The target is a STAS domain-containing protein from Mycobacteriaceae.

Target sequence: MHVTSPTAPMTAGRGHTASFATRWLPQSAAVITVHGELDAASAPAFATYAMRHTFHTRRLVIDLTGVEFFGTAGLAALEDLDGRCSAKSVAWGLTSCPAVDRLLRLSTATLPVYPTVSKALTELDAKAARSLQLVPQPR

Starting binder sequence: STGEAIDAVLEQLSPAEADQMERILQEIRDAEKEILRNPGLSVAEKRRQLIERFDQIVANYPGHSEDQKKLLKLLKKQMLQDFDHLMAQ

The predicted pose of the binder on its target:
Amino acid sequence: MHVTSPTAPMTAGRGHTASFATRWLPQSAAVITVHGELDAASAPAFATYAMRHTFHTRRLVIDLTGVEFFGTAGLAALEDLDGRCSAKSVAWGLTSCPAVDRLLRLSTATLPVYPTVSKALTELDAKAARSLQLVPQPR
Amino acid sequence: STGEAIDAVLEQLSPAEADQMERILQEIRDAEKEILRNPGLSVAEKRRQLIERFDQIVANYPGHSEDQKKLLKLLKKQMLQDFDHLMAQ
Repeated sequence: MHVTSPTAPMTAGRGHTASFATRWLPQSAAVITVHGELDAASAPAFATYAMRHTFHTRRLVIDLTGVEFFGTAGLAALEDLDGRCSAKSVAWGLTSCPAVDRLLRLSTATLPVYPTVSKALTELDAKAARSLQLVPQPR
Repeated sequence: STGEAIDAVLEQLSPAEADQMERILQEIRDAEKEILRNPGLSVAEKRRQLIERFDQIVANYPGHSEDQKKLLKLLKKQMLQDFDHLMAQ
């Protein structure tokens, strides 16, 4: 799959058997792409990596479509991220895959899942615009 | 990108420095909401007030390290880039 967005500078991180890469997008948005395994060994590094993005972003998407294994430690990291994003008013969501879906179905957690990164970014932008109640300006 | 540059500087901050920057950014974003939602301000007036208020908030916290100064410059750039894009829609 080729990138469908303009090429943006990348930031990368690693946690044991997982890799993380960030694509920084205009309007204070970021997409974190995760590959490999999110388990007890890697999930803490993922959580630390993702939490840093809540400092200055307004929209954050976690792309989990490339994840090969997803355990309860990964789910806990997403739940922690959800709480942090709520506390910081960061609009966020994730894209899933079979490994992640299996865990989400076994959990009572309600996490913001989107079918694609593109759809997530569009929906999060629409939410932000609605919350601002912009008023036309006099000249 | 400005977002990448911000992340790079943030990684270099001490926990105490980062905590201070987080408080400052929260004050800036609160002021930003107040300004953006004010129906009595034109686009030009909103932009001017964003810059003025950013500088006022920063001035209330003297003694910034060089890395904190670099971060504040980038945060101001990001705020204005986001504003300009929002108003062009």

All structures and binding outcomes here are computed predictions, not measurements.

## G3S/D7E/R29K

What does G3S/D7E/R29K do to the starting binder, the initial template? Binder G3 and R29 hydrogen-bond with target H56, while binder D7 lies against target W24 and forms a salt bridge with R52.

The variant is predicted to bind far worse, with no reliable binding position. The mutations may disturb the fit around H56, but their effects cannot be separated.

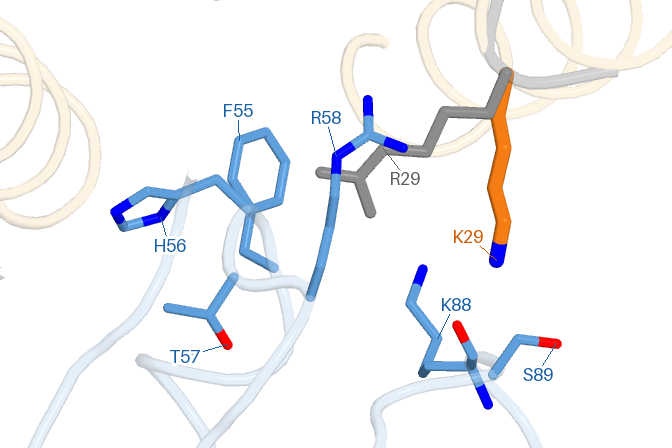
R29K overlaid on the template's pose near target F55, H56 and R58, with the old side chain gray, the new one orange and target residues blue. The close-ups each come from a single predicted structure, whose polar contacts are dashed; the text goes by what most predictions agree on, which may be fewer bonds.

## R37V

How does R37V fare in the binder's second helix? The arginine hydrogen-bonds to the backbone of target S131.

This mutation is computed to be highly unfavorable, leaving the complex uncertain. Valine's short hydrocarbon side chain cannot make that bond, which may explain the loss.

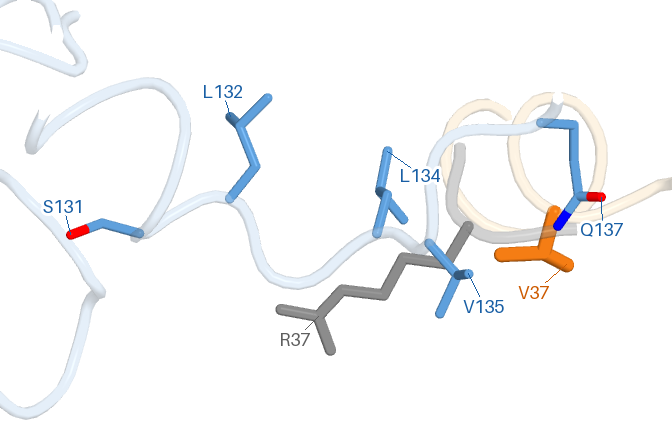
R37V with target S131, L132, L134, V135 and Q137.

## G3S/R29H/E32Q

What follows from G3S/R29H/E32Q? Binder G3 and R29 both bond to target H56, and binder E32 forms a salt bridge with target R58.

The result is a much poorer predicted binder that cannot be placed with confidence. Removing the negative charge opposite R58 could contribute, though E32Q is not tested alone.

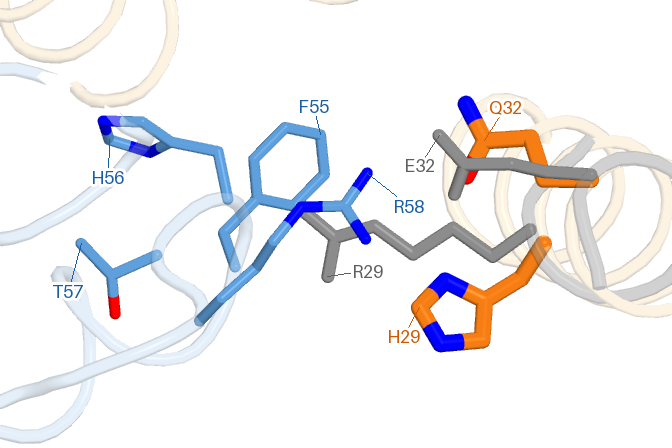
R29H and E32Q overlaid on the template's pose, beside target F55, H56, T57 and R58.

## D7E/R29K/H85E

What about D7E/R29K/H85E? Binder D7 meets target W24 and R52, binder R29 bonds to target H56, and binder H85, in helix 4, hydrogen-bonds to target Q27.

A far weaker binder is expected, and no dependable arrangement emerges. D7E and R29K preserve charge but recur from the first variant, hinting that side-chain geometry matters without singling out either.

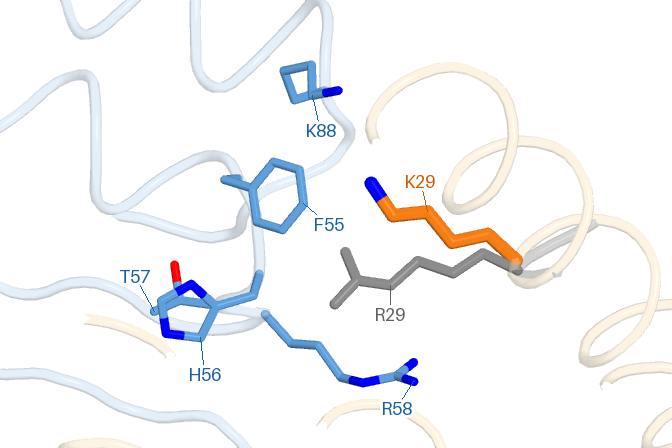
R29K superimposed on the template's pose, with target F55, H56, R58 and K88.

## E22G

How does E22G affect binder helix 2? The glutamate rests against target F55 and K88 and forms salt bridges with R84 and K88.

Predicted binding is far worse, and the new contacts are unresolved. Glycine gives up both charge and packing and tends to loosen helices, any of which could be responsible.

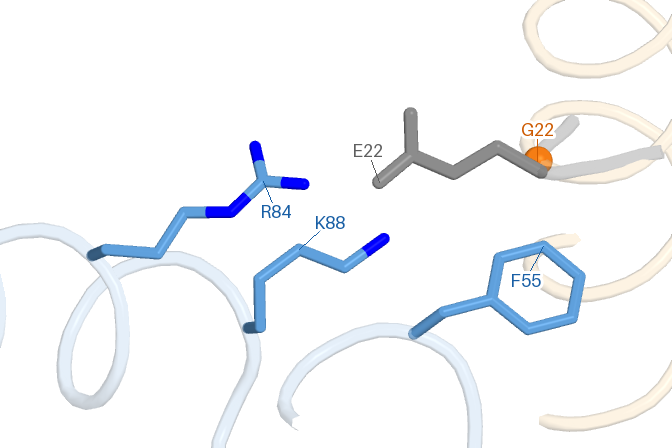
E22G overlaid on the template's pose near target F55, R84 and K88.

## R29H

What does R29H do on its own? Binder R29 lies against target H56 and bonds to its backbone, while sitting near the like charge of target R58.

It is computed to be strongly unfavorable, with no clear docking position. Histidine probably lacks the reach for the backbone bond, and any relief of repulsion apparently fails to compensate.

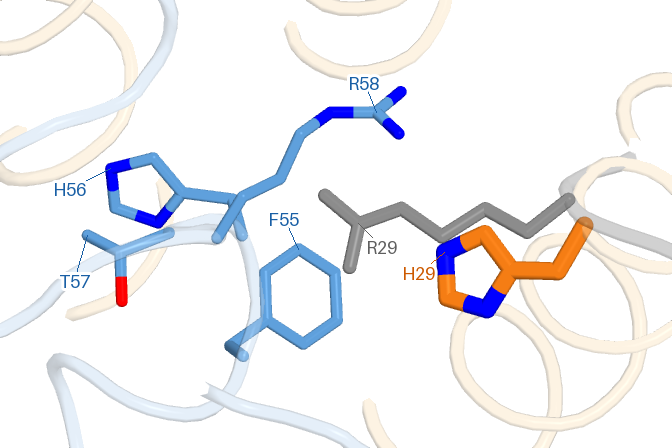
R29H placed on the template's pose beside target F55, H56, T57 and R58.

## L71R

What happens with L71R in binder helix 4? The leucine is one of the nonpolar side chains gathered around target F55.

The variant is expected to be a much weaker binder. It docks differently, with binder R71 hydrogen-bonding to the backbone of target R105. A charge in the nonpolar pocket for F55 plausibly disfavors the original arrangement.

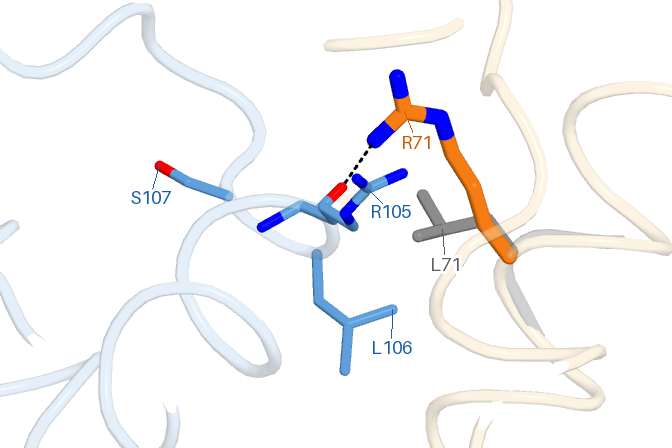
L71R near target R105, L106 and S107, with the old binder overlaid on the new pose.

## E22N

Does E22N behave differently from E22G? It replaces the same binder glutamate, which touches target F55 and pairs with R84 and K88.

This too is a far poorer predicted binder, without a trustworthy placement. Asparagine and glycine both lack the negative charge and suit helices less well than glutamate, so either explanation remains possible.

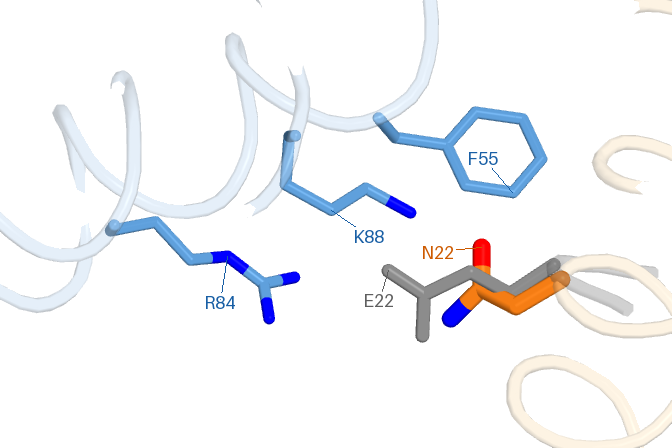
E22N overlaid on the template's pose with target F55, R84 and K88.

## L86A

What is the effect of L86A, near the end of binder helix 4? The leucine only grazes target L132.

The variant is predicted to bind much worse, and its position on the target is uncertain. So faint a contact does not explain so large a loss.

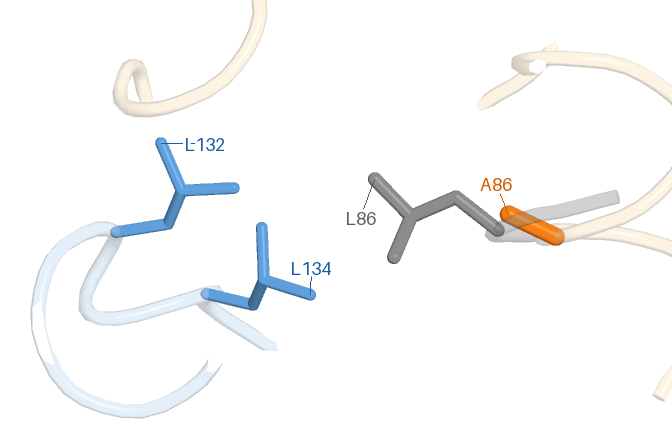
L86A superimposed on the template's pose near target L132 and L134.

## E4K

How does the charge reversal E4K play out? This glutamate in binder helix 1 sits against target P9 and W24.

The mutation is computed to be very unfavorable and yields no convincing complex, so the starting design remains the template. No salt bridge is at stake; altered packing at W24 or a positive charge near the helix's amino end may be the cause.

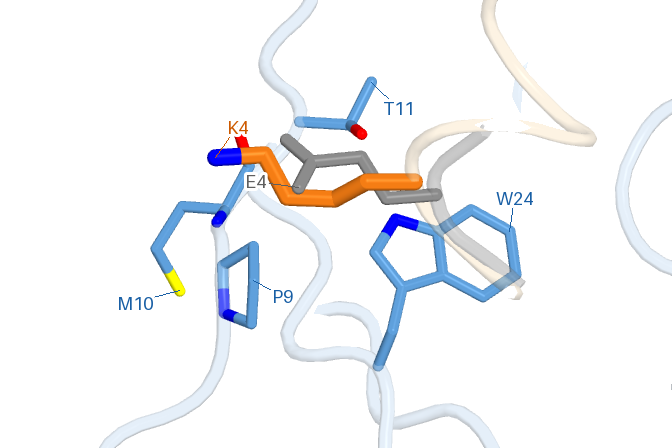
E4K overlaid on the template's pose beside target P9, M10, T11 and W24.

## G3P/D7F/H85Q

What comes of G3P/D7F/H85Q? Binder G3 bonds through its backbone to target H56, binder D7 contacts target W24 and R52, and binder H85 bonds to target Q27.

This is a better predicted binder and becomes the template. P3 keeps the backbone bond and adds packing against W24. F7 settles among target T11, W24, Y49, R52, H53 and H56, while Q85 only brushes P26 and Q27. Elsewhere, binder R29 moves its hydrogen bond to the backbone of target F55, and binder D82 loses a salt bridge with target R58 but gains a backbone bond to Q27.

A phenyl ring filling this largely aromatic pocket is a plausible reason, although no variant isolates it.

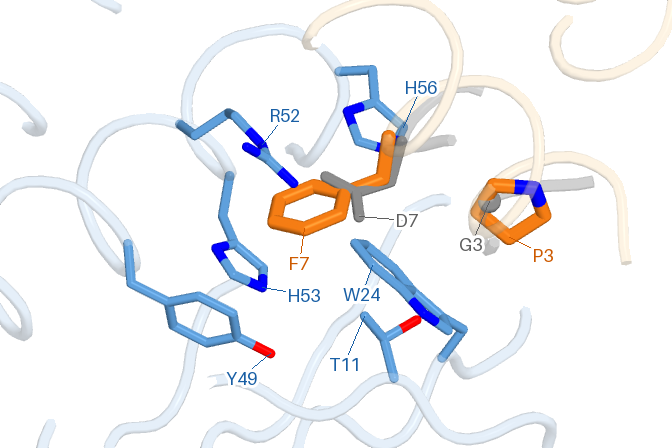
D7F and G3P among target T11, W24, Y49, R52, H53 and H56.

## Q78M

How does this template respond to Q78M? The glutamine, in binder helix 4, now makes only glancing contact with target S28 and H56.

A much weaker binder is expected, with no well-defined pose. Methionine may suit these polar neighbors poorly, but the contacts leave the size of the effect unexplained.

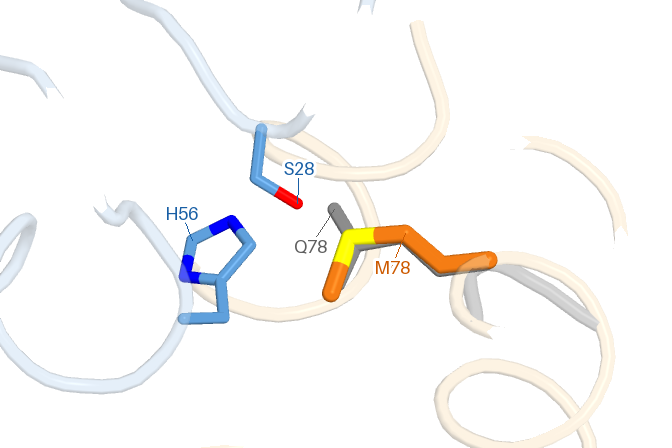
Q78M overlaid on the template's pose near target S28 and H56.

## F7M/K33I/L86M

What does F7M/K33I/L86M change? Binder F7 occupies the pocket by target W24, while binder K33 and L86 lean on target L132 and L134, respectively.

The variant is predicted to bind worse. M7 still meets target W24, R52 and H53 but loses T11, Y49 and H56. I33 merely skims L132, and M86 leaves L134 for faint contact with target Q27 and R58. Looser packing is the likely cost, though it cannot be assigned to one site.

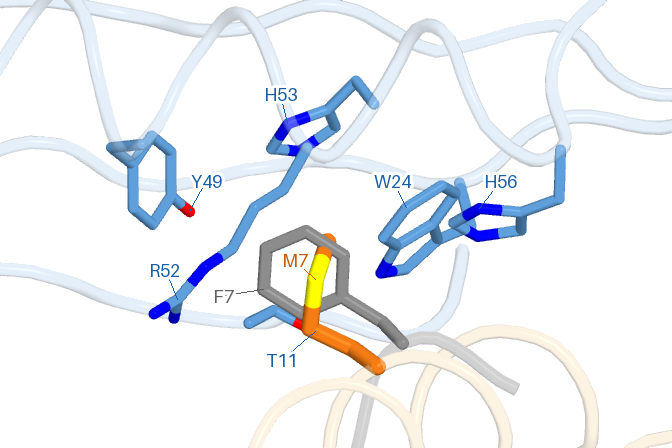
F7M with target T11, W24, Y49, R52, H53 and H56.

## L10G/L25P/D82Y

Where does L10G/L25P/D82Y lead? Binder L10 and L25 flank target F55, with L10 also touching R52, and binder D82 hydrogen-bonds with target Q27 and S28.

The combination is computed to be highly unfavorable, and no binding mode is credible. Each mutation is suspect: glycine removes packing, proline can break helix 2, and tyrosine may crowd the target loop.

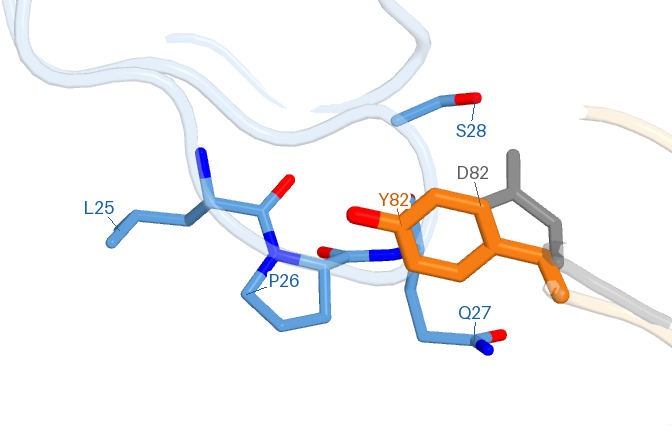
D82Y overlaid on the template's pose beside target L25, P26, Q27 and S28.

## L10F

And L10F? The leucine in binder helix 1 lies against target R52 and F55.

This variant is expected to be a stronger binder and takes over as the template. F10 packs against F55 but no longer R52, and binder R29 gains a hydrogen bond to the backbone of target T57. Contact between aromatic rings may give a closer fit at F55.

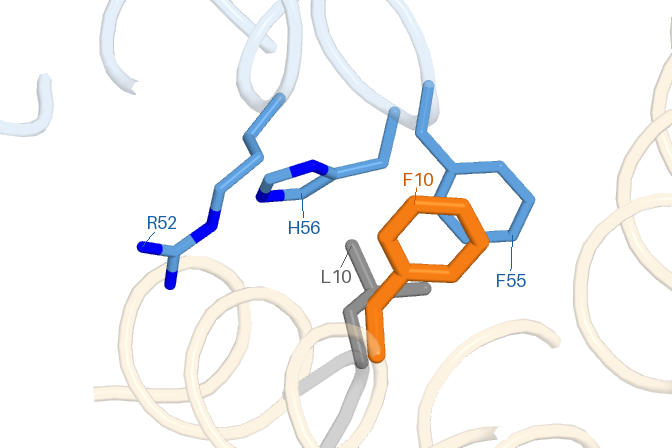
L10F with target R52, F55 and H56.

## E11S

What does E11S do at the next binder position? The glutamate touches target R52 and forms a salt bridge with it.

The mutation is computed to be favorable and joins the template. S11 stays against R52 without the charge pair, while binder R29 loses its T57 bond and comes to rest on target R58. These contacts do not readily explain the gain, though exposed salt bridges often contribute little because water competes for both partners.

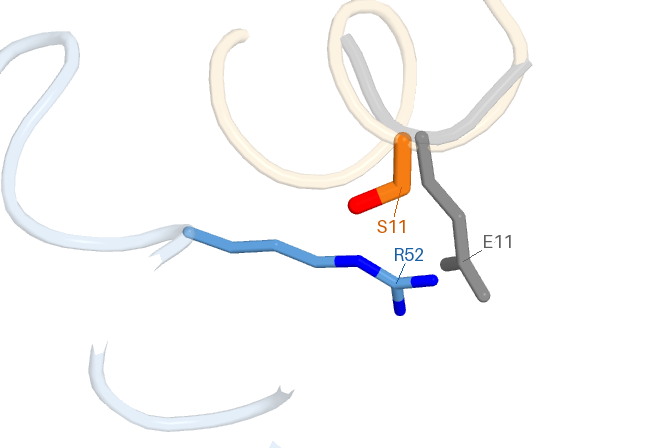
E11S beside target R52.

## I6Q

How does I6Q fare? This isoleucine in binder helix 1 presses against target F55 and H56.

The variant is a far poorer predicted binder, with no reliable placement. A flexible, polar amide probably cannot replace the compact nonpolar surface that isoleucine offers these rings.

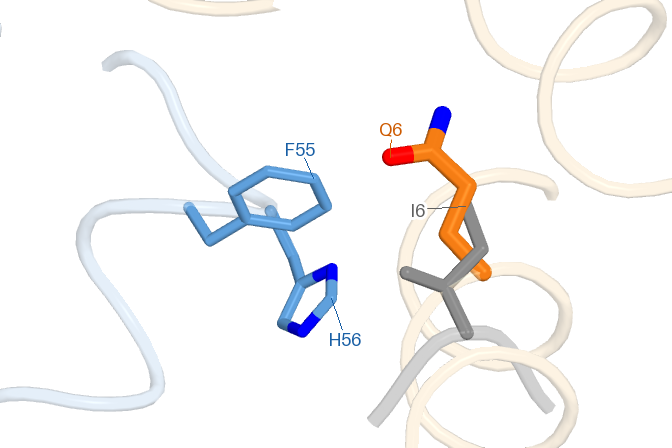
I6Q overlaid on the template's pose near target F55 and H56.

## E4D

What happens when E4D shortens a side chain but keeps its charge? In the template, binder E4 lies against target W24.

It is predicted to bind far worse. D4 still touches W24 and even adds a hydrogen bond to it, while binder S1 loses contact with target P9. The start of the helix may shift, but the contacts offer only a weak explanation.

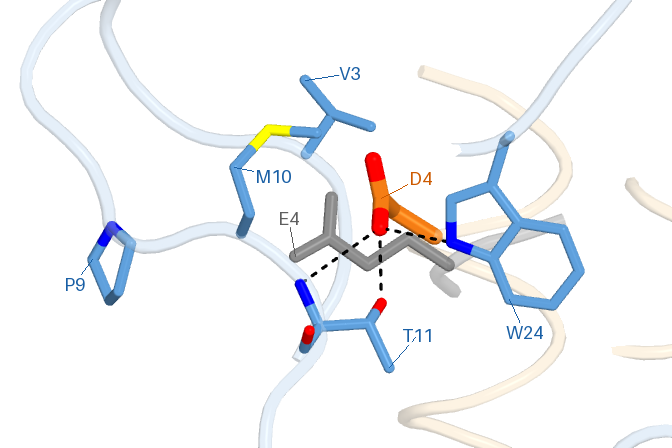
E4D with target V3, P9, M10, T11 and W24.

## I6R

What does I6R bring? The binder isoleucine being replaced covers target F55 and H56.

A much weaker binder is expected. R6 hydrogen-bonds to the H56 backbone but gives up the packing. Binder P3 and R29 lose their bonds to H56, and binder F7 loses target Y49, despite new contacts from binder F10, Q78 and D82. Together with I6Q, this suggests that position 6 needs a nonpolar side chain.

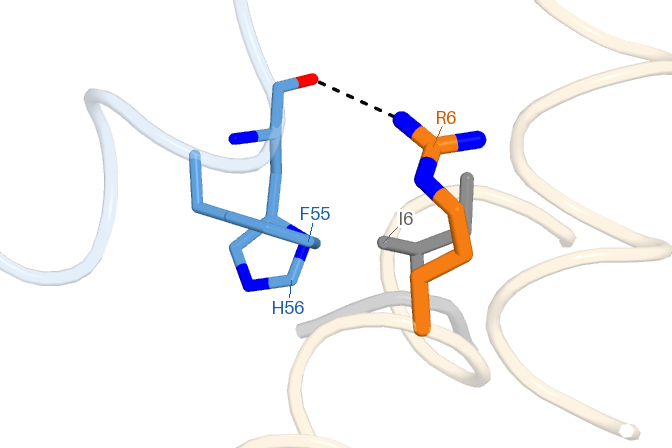
I6R beside target F55 and H56.

## The resulting design

Which design comes out best? It carries G3P/D7F/L10F/E11S/H85Q and is predicted to bind far better than the start, with a confidently modelled interface.

Final binder sequence: STPEAIFAVFSQLSPAEADQMERILQEIRDAEKEILRNPGLSVAEKRRQLIERFDQIVANYPGHSEDQKKLLKLLKKQMLQDFDQLMAQ

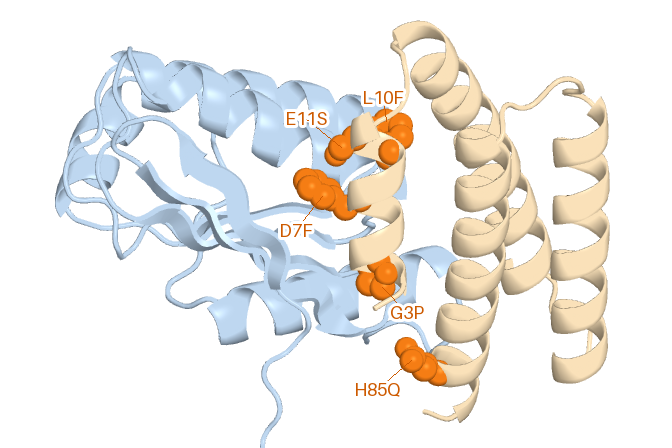
The whole final complex, with the target pale blue, the binder pale orange and side chains that differ from the start as orange spheres.

What does this target want from a binder? The predictions favor nonpolar cover for target F55 and H56, with binder I6, F10, M21, L25, L71 and L75 surrounding F55. Phenylalanine is preferred to leucine at position 10. Binder F7 and P3 by target W24 are also favored, though they are introduced only together with Q85.

Around this core, the favored design keeps binder E22 opposite target K88, E32 opposite R58, R29 reaching the H56 backbone, and D82 and Q85 bonding to the Q27–S28 loop. Salt bridges to target R52 appear dispensable, and a small serine is preferred to glutamate at binder position 11.

The predictions argue against polar or charged replacements for binder I6, arginine at position 71, and trimming E22 or R29. They also favor leaving binder E4, R37, Q78 and L86 alone, since the single mutations tried there are computed to be very costly even where the contacts look minor.